The binder covers a broad surface of a Bacillota methylphosphotriester-DNA–protein-cysteine S-methyltransferase, running from strands and loops near the target's N-terminus to helices near its C-terminus. Structures and outcomes here are all computed, so experiments could show different effects on binding.

Target sequence: MNYDIYHSSITYFPLLPLSKTVSFERKVLDIRQMPAQVLFPHWDDEFEFIYVLSGMMEFRVRQKAFLVSSGEGFFLNTGEIHSACVYQSYDCRFVIYRICPSVLFQTEDNPLYQKYIKPLVDHPSFGFLTFVPKVPWQKYILEMIRKMNDICDRPVDGYELKINHFVNEIFYYIFHNVNLSKELSLKESRDLERMKDVMIYLTKTIDQKHTLADIASYCHLSNSECCRLFQRNVHLSPVDYLNQLRIHMSLSEIIKHEKKITDIAKMYGFSGSSYFSEMFKKTLGITPRAFYKSVLQ

Starting binder, 76 residues: MEEKKIKFILDGKKAEMILRRDEEDYNKKEIILKYGDYEEKQNDDFLFDLKKEKLGGIKFSQEDFTIIYFLMMYLQ

Modelled complex:
Amino acid sequence: MNYDIYHSSITYFPLLPLSKTVSFERKVLDIRQMPAQVLFPHWDDEFEFIYVLSGMMEFRVRQKAFLVSSGEGFFLNTGEIHSACVYQSYDCRFVIYRICPSVLFQTEDNPLYQKYIKPLVDHPSFGFLTFVPKVPWQKYILEMIRKMNDICDRPVDGYELKINHFVNEIFYYIFHNVNLSKELSLKESRDLERMKDVMIYLTKTIDQKHTLADIASYCHLSNSECCRLFQRNVHLSPVDYLNQLRIHMSLSEIIKHEKKITDIAKMYGFSGSSYFSEMFKKTLGITPRAFYKSVLQ
Amino acid sequence: MEEKKIKFILDGKKAEMILRRDEEDYNKKEIILKYGDYEEKQNDDFLFDLKKEKLGGIKFSQEDFTIIYFLMMYLQ
Repeated sequence: MNYDIYHSSITYFPLLPLSKTVSFERKVLDIRQMPAQVLFPHWDDEFEFIYVLSGMMEFRVRQKAFLVSSGEGFFLNTGEIHSACVYQSYDCRFVIYRICPSVLFQTEDNPLYQKYIKPLVDHPSFGFLTFVPKVPWQKYILEMIRKMNDICDRPVDGYELKINHFVNEIFYYIFHNVNLSKELSLKESRDLERMKDVMIYLTKTIDQKHTLADIASYCHLSNSECCRLFQRNVHLSPVDYLNQLRIHMSLSEIIKHEKKITDIAKMYGFSGSSYFSEMFKKTLGITPRAFYKSVLQ
Repeated sequence: MEEKKIKFILDGKKAEMILRRDEEDYNKKEIILKYGDYEEKQNDDFLFDLKKEKLGGIKFSQEDFTIIYFLMMYLQ
């Protein structure tokens, strides 16, 4: 797979390859059943629609944190770093649709893609949009997403035509109700770009030793500026993020059950298996030994 | 149809997770959990209904859900 190997497919959600006949992916999740009750910070190259079926959770995108509850939803633009966590032990069952822009128009060469999609994808400050039932145009979008849910629960022949219909309808309403010509903050765009660059760098160099000073130097920031960059984008210190990233990336090797835990720990940049086990349990809520022993092959 | 499966231990009992999915449309999938004498099928990416009477009202721990979650993601 030549796809960007780490930003969504290794950190928490292995990106399913989208087939050429279907340019979207649907997942139904519950925050309480996720490891450590957290959706680890990541971004995707597709548009995302999120719909809360029941309960509530805390959702974070860029520097904002807010509660989302049953019957509400979001749109996330391509490339937006986001995360979620349990709120006060509530369950939260939700649907994620990852939607390739090609659902709307097949290629970037298409003049309609250039006119309607590219300004959204390339927008430096438009990252997300909430949908609440009491706002009429947002309620209509939520109704379209609910119809997508029903069709995907029982997909009949031609269901992808209906998905295309609903996705086009949703983007039509976004186009008419969102003012993209508002004055833009280049600071937020530079901040996001810098954060993604260091997240990719750490992924590519996962086995190497990185101090806070090393990470800050890569970013061309002081130690304190680097800590603030990480805090506002992923809500973790740089070293805590790196350790959690290492743990998430190690999981496929734990499940493969082909290497010793000590070798897996070294492979992902830990000097010793004791610290690896401590961080694994802190990050995922289970020891690597317990998980490793649960897999029978 | 593509099929992937993995055998594991869940709450001290042998279990098996099976993913069956369409090779051209990955949204057309079936996730099957076999646990003791019970079997549950669904297309969701979590098995919340495992707490229901079909599984004798067994209450899974957070560690159990962590195992289930990551095995589902690993198979996909």

Each mutant is compared with the parent sequence, the best design so far. Edited residues belong to the binder, and the residues they contact belong to the target.

## Mutant 1

The edits are Tyr26→Asn, Phe48→Tyr, Phe70→Leu and Gln76→Arg. Tyr26 rests on Leu16 and Pro17, Phe48 grazes Gln33, and Gln76 hydrogen-bonds to Lys27. Phe70 sits among Tyr12, Pro35, Leu251, Leu284 and Phe291.

Predicted affinity decreases sharply. Asn26 loses hold of the target, Leu70 misses Tyr12, and Arg76 trades its hydrogen bond for contact with Phe13. These losses may outweigh Tyr48's new hydrogen bonds to Gln33 and Arg93.

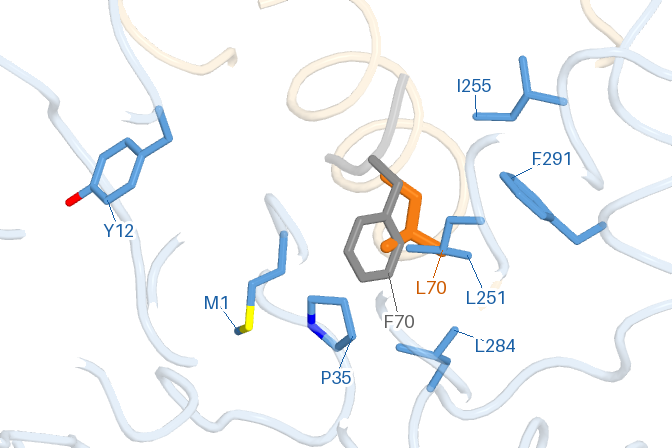
Phe70→Leu near Tyr12, Pro35 and Phe291, with the old side chain gray, the new one orange and target residues blue. The close-ups each come from a single predicted structure, whose polar contacts are dashed; a bond that most other predictions lack is treated as absent in the text.

## Mutant 2

This mutant combines Arg21→Gly, Asp25→Ser, Phe70→Asn and Tyr74→Leu. Arg21 brushes Leu16, Asp25 touches Val22 and hydrogen-bonds to Tyr159, and Phe70 occupies its hydrophobic pocket. Tyr74 lies against Ser252, Ile255 and Lys256.

It ranks far worse, with no reliable placement on the target. Removing two helix aromatics together may cost too much nonpolar contact.

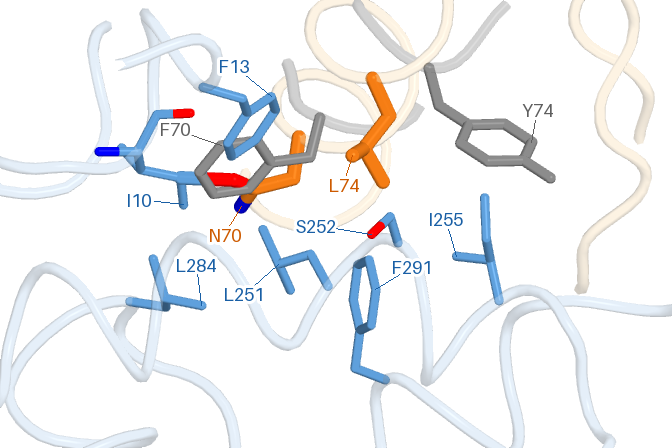
Phe70→Asn and Tyr74→Leu beside Leu251, Ile255 and Phe291.

## Mutant 3

Tyr26→Trp, Phe46→Trp, Phe48→Asn and Tyr69→Phe alter aromatics that meet, respectively, Leu16 and Pro17; Val28, Leu29 and Arg93; the edge of Gln33; and Tyr12, Met34 and Pro35.

Predicted binding is weaker. Phe69 keeps its partners and Asn48 meets Arg93, but Trp26 moves to Ser19 and Trp46 disengages. The bulkier rings may fit these loops poorly.

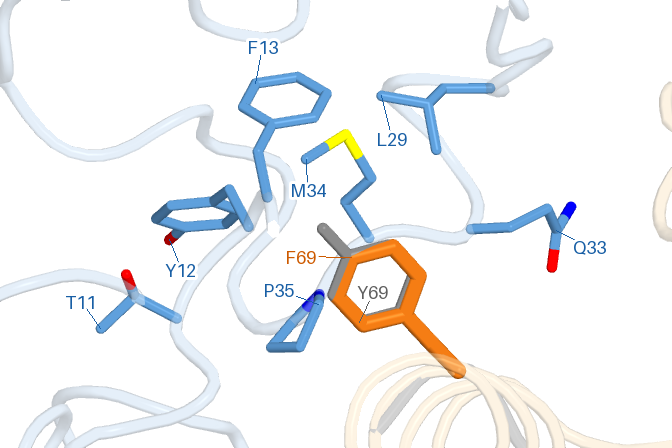
Tyr69→Phe beside Tyr12, Met34 and Pro35.

## Mutant 4

The edits are Ile9→Val, Lys29→Tyr, Phe46→Asp and Phe65→Lys. Ile9 touches Leu296 and Ser294, sharing a backbone hydrogen bond with the latter. Lys29 lies near the like-charged Lys27, Phe46 meets Val28, Leu29 and Arg93, and Phe65 meets Gln33.

Predicted affinity is essentially unchanged. Val9 preserves the backbone bond, while Asp46 and Lys65 make no lasting contact. Either those phenylalanines contribute little, or Tyr29 compensates by removing a repulsion.

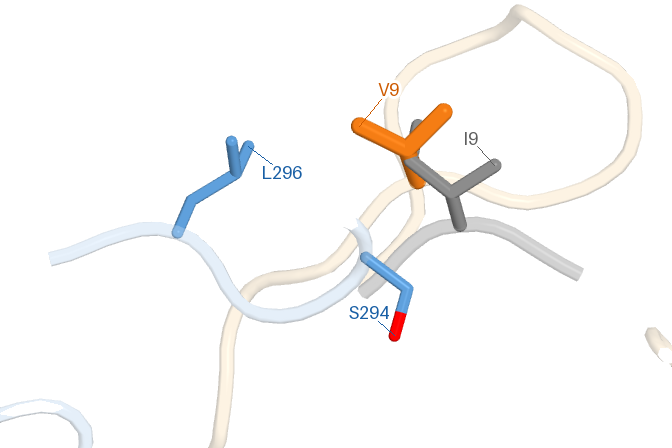
Ile9→Val next to Ser294 and Leu296.

## Mutant 5

Lys29→Glu reverses the charge near Lys27, and Asp44→Glu lengthens a residue that touches Val28 and lies near Asp153.

The pair underperforms in silico. Glu29 forms no salt bridge, while Glu44 leaves Val28 yet stays near Asp153. The binder's Asp45 also loses its salt bridge to the target's Lys27, so the added negative charge appears to bring no useful pairing.

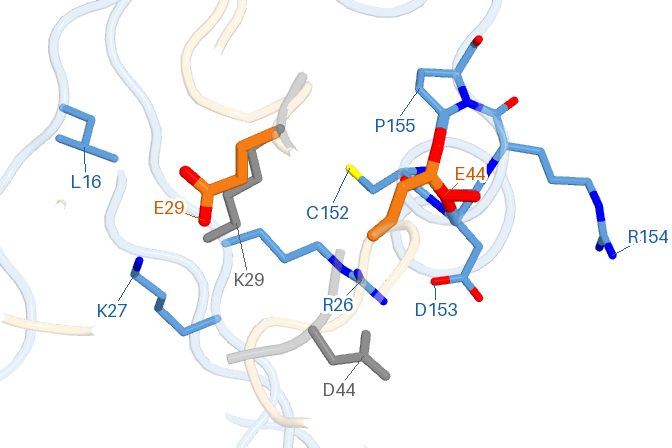
Asp44→Glu and Lys29→Glu near Lys27 and Asp153, with the old binder laid onto the new pose.

## Mutant 6

Ile9→Pro changes the strand residue bonded to Ser294, and Phe48→Lys replaces the ring skimming Gln33.

These edits are expected to reduce affinity. The binder shifts, losing backbone hydrogen bonds to Ser294 and Leu296, and Lys48 approaches the positive Arg93. Proline has no amide hydrogen and suits strands poorly, which probably disrupts the pairing; repulsion may add to the cost.

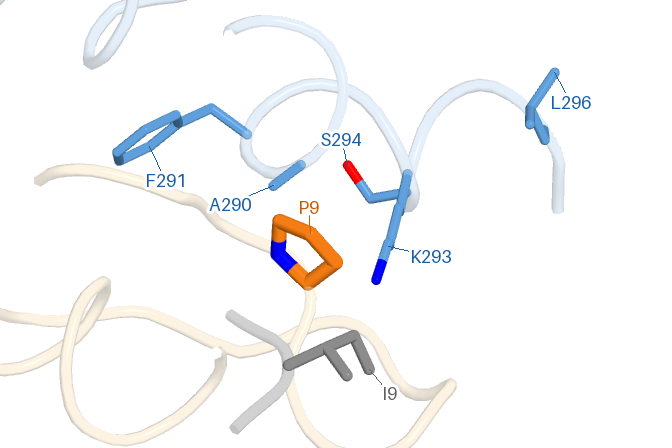
Ile9→Pro beside Ser294 and Leu296.

## Mutant 7

Here the edits are Phe8→Asp, Gln62→Lys, Phe65→Gln and Phe70→Met. Phe8 skims Ser294 through Leu296, Gln62 hydrogen-bonds to Arg32's backbone, Phe65 touches Gln33, and Phe70 reaches Leu251 and Phe291.

The mutant ranks much worse and yields no dependable complex. Lysine beside the target's Arg32 could be unfavorable, but no contacts are available to test this.

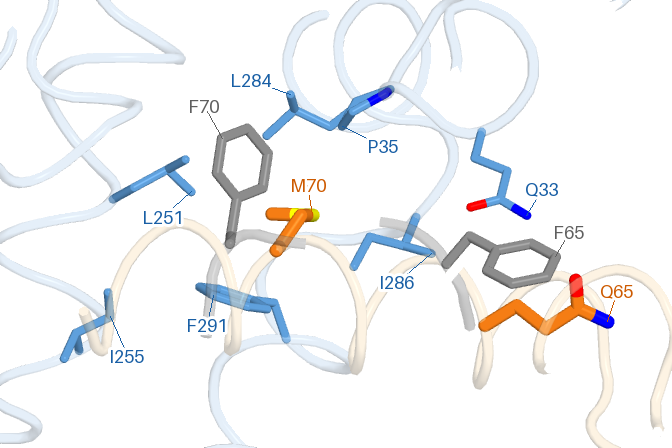
Phe70→Met and Phe65→Gln with Gln33, Pro35 and Phe291.

## Mutant 8

Lys7→Asp, Phe46→Glu, Phe48→Lys and Phe70→Met come together. Lys7 pairs its backbone with Leu296, Phe46 and Phe48 lie by Val28 and Gln33 respectively, and Phe70 sits against Phe291.

Predicted binding is far weaker, and the binder's position is uncertain. Charging two nonpolar loop positions while altering both strand and helix may disturb too much at once.

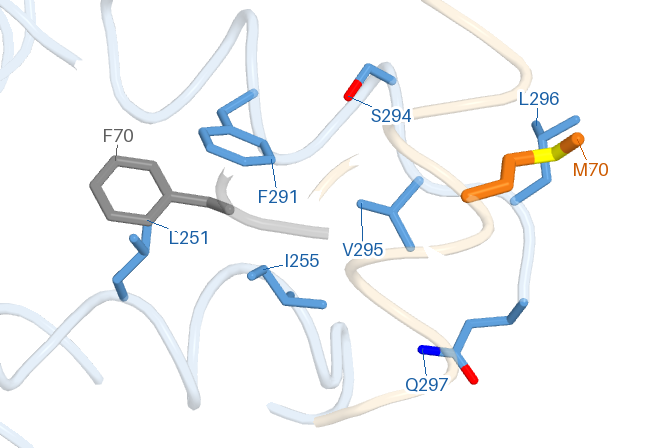
Phe70→Met near Leu251, Ile255 and Phe291, with the mutant laid onto the parent's pose.

## Mutant 9

The edits are Glu24→Thr, Thr66→Met, Tyr69→Ile and Tyr74→Gln. Glu24's backbone hydrogen-bonds to Ser19 and Thr21. Thr66 and Tyr69 both touch Pro35, and Tyr74 covers Ile255.

A large decrease in predicted affinity follows, without a credible binding arrangement. As in mutant 2, the helix loses two aromatics, including Tyr74, which may be responsible.

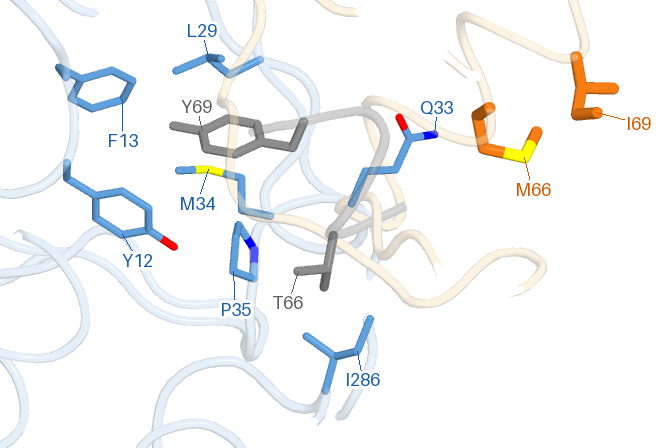
Tyr69→Ile and Thr66→Met near Tyr12, Pro35 and Ile286, with the mutant laid onto the parent's pose.

## Mutant 10

This mutant carries Asp25→Thr, Lys28→Met, Glu63→Val and Tyr74→Asn. Asp25 and Lys28 both meet Tyr159, Glu63 touches Ile286, and Tyr74 spans Ser252, Ile255 and Lys256.

It underperforms badly in silico. Val63 retains Ile286, but Thr25 detaches, Met28 only brushes Tyr159, and Asn74 reaches just Ile255. Loosening both ends of the interface is the likely cause.

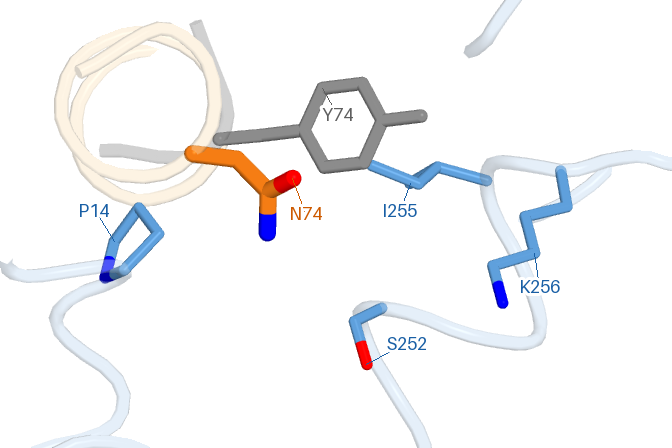
Tyr74→Asn beside Ser252, Ile255 and Lys256.

## Mutant 11

The edits are Phe8→Ser, Glu24→Tyr, Phe48→Tyr and Tyr69→Ile. The phenylalanines lightly touch the target's tail and Gln33, respectively. Glu24 bonds to Ser19 and Thr21, and Tyr69 meets Tyr12, Met34 and Pro35.

Predicted affinity drops steeply, and no trustworthy pose emerges. Like mutant 9, this one replaces Glu24 and puts β-branched isoleucine at helix position 69; either could matter.

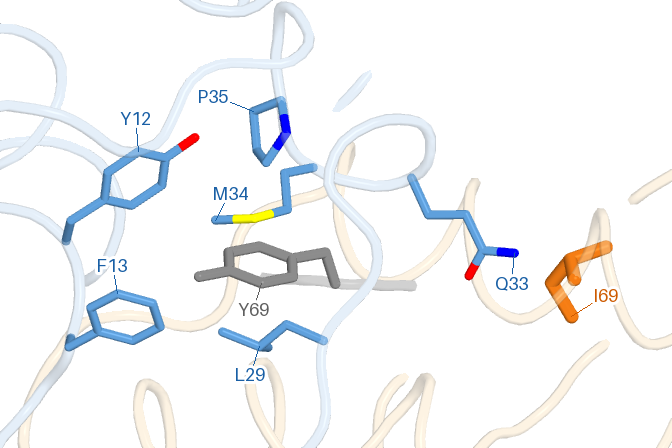
Tyr69→Ile near Tyr12, Met34 and Pro35, with the mutant laid onto the parent's pose.

## Mutant 12

Arg21→Pro, Asn27→Gly, Glu63→Lys and Tyr69→Phe are combined. Arg21 grazes Leu16, Asn27 hydrogen-bonds to the backbones of Phe24 and Arg26, Glu63 meets Ile286, and Tyr69 meets Tyr12, Met34 and Pro35.

The mutant ranks about level with the parent sequence. Gly27 loses those bonds, while Lys63 keeps Ile286 and Phe69 keeps Met34 and Pro35. The binder shifts, and new backbone bonds from its Asp44 and Leu47 to the target's Lys27 and Val28 may compensate.

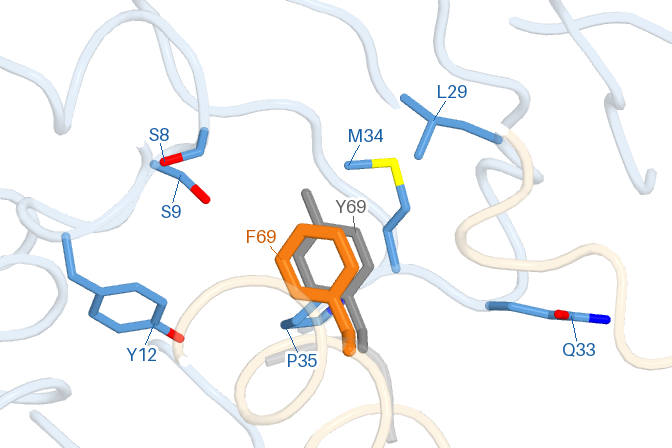
Tyr69→Phe with Gln33, Met34 and Pro35.

## Mutant 13

Tyr26→Arg, Phe48→Met, Tyr69→Met and Phe70→Ser remove the rings beside Leu16, Gln33, Met34 and Phe291, respectively.

The set is expected to reduce affinity greatly, and the complex cannot be modelled with confidence. With Tyr69 and Phe70 both replaced, the helix plausibly lacks an aromatic anchor against Tyr12 and Pro35.

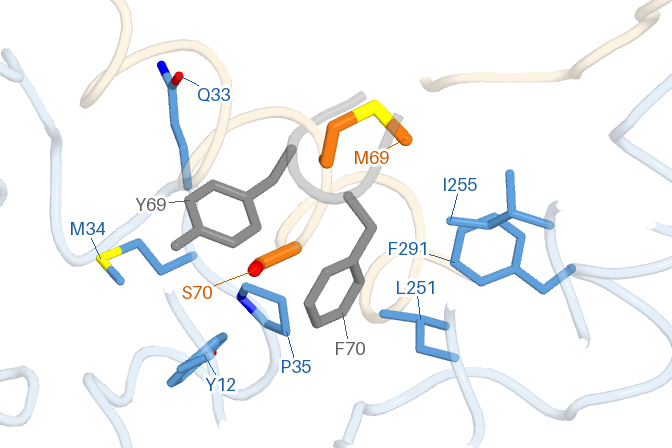
Phe70→Ser and Tyr69→Met near Tyr12, Pro35 and Phe291, with the mutant laid onto the parent's pose.

## Mutant 14

Lys28→Leu changes a residue lying on Pro155 and Tyr159, and Phe65→His changes one against Gln33.

Predicted binding is weaker. His65 keeps Gln33, while Leu28 retains only Pro155, and hydrogen bonds to the target's Thr21 and Arg32 disappear. Mutant 4 also loses the contact between position 28 and Tyr159, without a net penalty, so the explanation is incomplete.

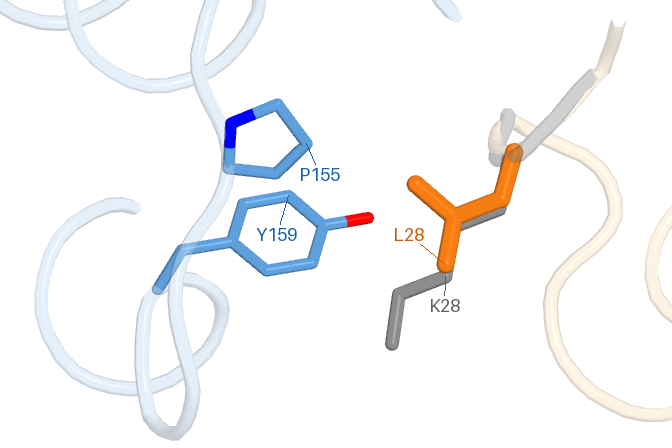
Lys28→Leu beside Pro155 and Tyr159.

## Mutant 15

The edits are Ile9→Val, Asp44→Asn, Phe70→Ser and Met73→Phe. Ile9 pairs with Ser294, Asp44 touches Val28 near Asp153, Phe70 fills the pocket between Tyr12 and Phe291, and Met73 rests on Phe13 and Pro14.

Predicted affinity increases, and this mutant becomes the parent sequence with all four edits. Val9 keeps its backbone bond, and neutral Asn44 holds Val28 without repelling Asp153. Ser70 still touches Leu251 and Phe291, while Phe73 reaches Thr11, Tyr12 and Leu29. The new ring, one helical turn along, may make up for the lost one, a replacement that earlier position 70 mutants lack. No edit is isolated, however.

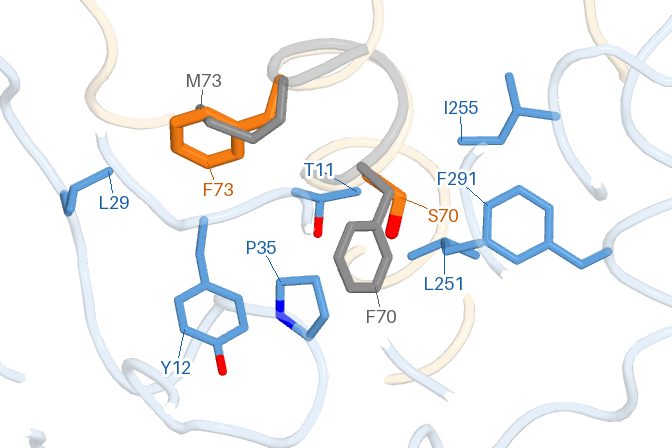
Phe70→Ser and Met73→Phe among Tyr12, Leu29, Leu251 and Phe291.

## Mutant 16

Phe8→Ser replaces a ring skimming Ser294 through Leu296. Tyr69→Gln replaces one that now hydrogen-bonds to Asp30's backbone and touches Gln33, Met34 and Pro35.

The mutant outperforms the new parent sequence in silico, and both edits are kept. Ser8 remains peripheral and Gln69 touches only Gln33, while the binder's Leu47 and Phe48 gain contact with Leu29 and Gln33, respectively. Phe73 may make the ring at 69 dispensable, letting the neighboring loop settle closer. Phe8→Ser also occurs in mutant 11, so its own contribution is unclear.

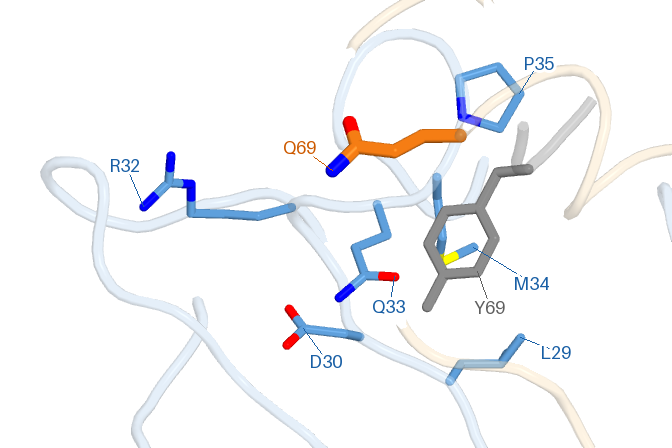
Tyr69→Gln near Asp30, Gln33, Met34 and Pro35.

## What the predictions favor

Mutant 16 is the best design overall, ranking above the start with a confidently predicted interface. It carries Phe8→Ser, Ile9→Val, Asp44→Asn, Tyr69→Gln, Phe70→Ser and Met73→Phe.

Final binder: MEEKKIKSVLDGKKAEMILRRDEEDYNKKEIILKYGDYEEKQNNDFLFDLKKEKLGGIKFSQEDFTIIQSLMFYLQ

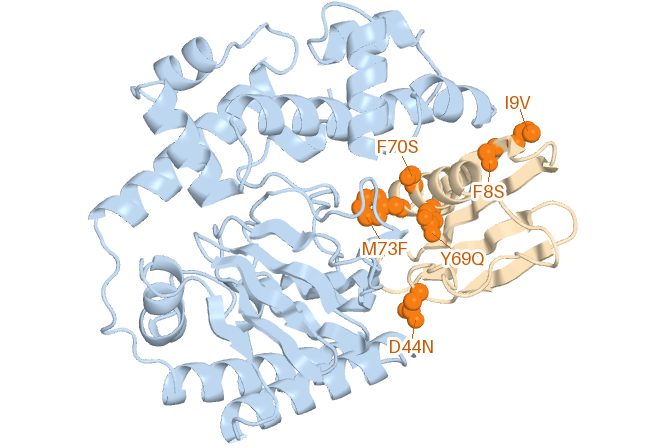
The final complex, with the target pale blue, the binder pale orange and side chains that differ from the start as orange spheres.

The predictions favor a binder helix that places an aromatic ring against the target's Tyr12 and Pro35. Phe73 does this in the final design, also reaching Phe13, Leu29 and Met34, alongside polar residues at 69 and 70. Nonpolar Ile67 and Leu71 cover the target's Phe291, and Tyr74 covers Ser252 and Ile255. Every mutant replacing Tyr74 ranks far worse, although always with other edits.

Binder positions 7 and 9 should keep their backbone pairing with Leu296 and Ser294, with valine or isoleucine at 9. The binder's first contacting loop is best left with Glu24, Asp25, Tyr26 and Lys28, facing the target's Leu16 to Val22, Pro155 and Tyr159. In the second, the predictions favor neutral Asn44 and nonpolar Leu47 and Phe48, the last two lying along Val28, Leu29 and Gln33. They disfavor proline at 9, like charges near the target's Asp153 or Arg93, and removing the ring at 70 without supplying another nearby.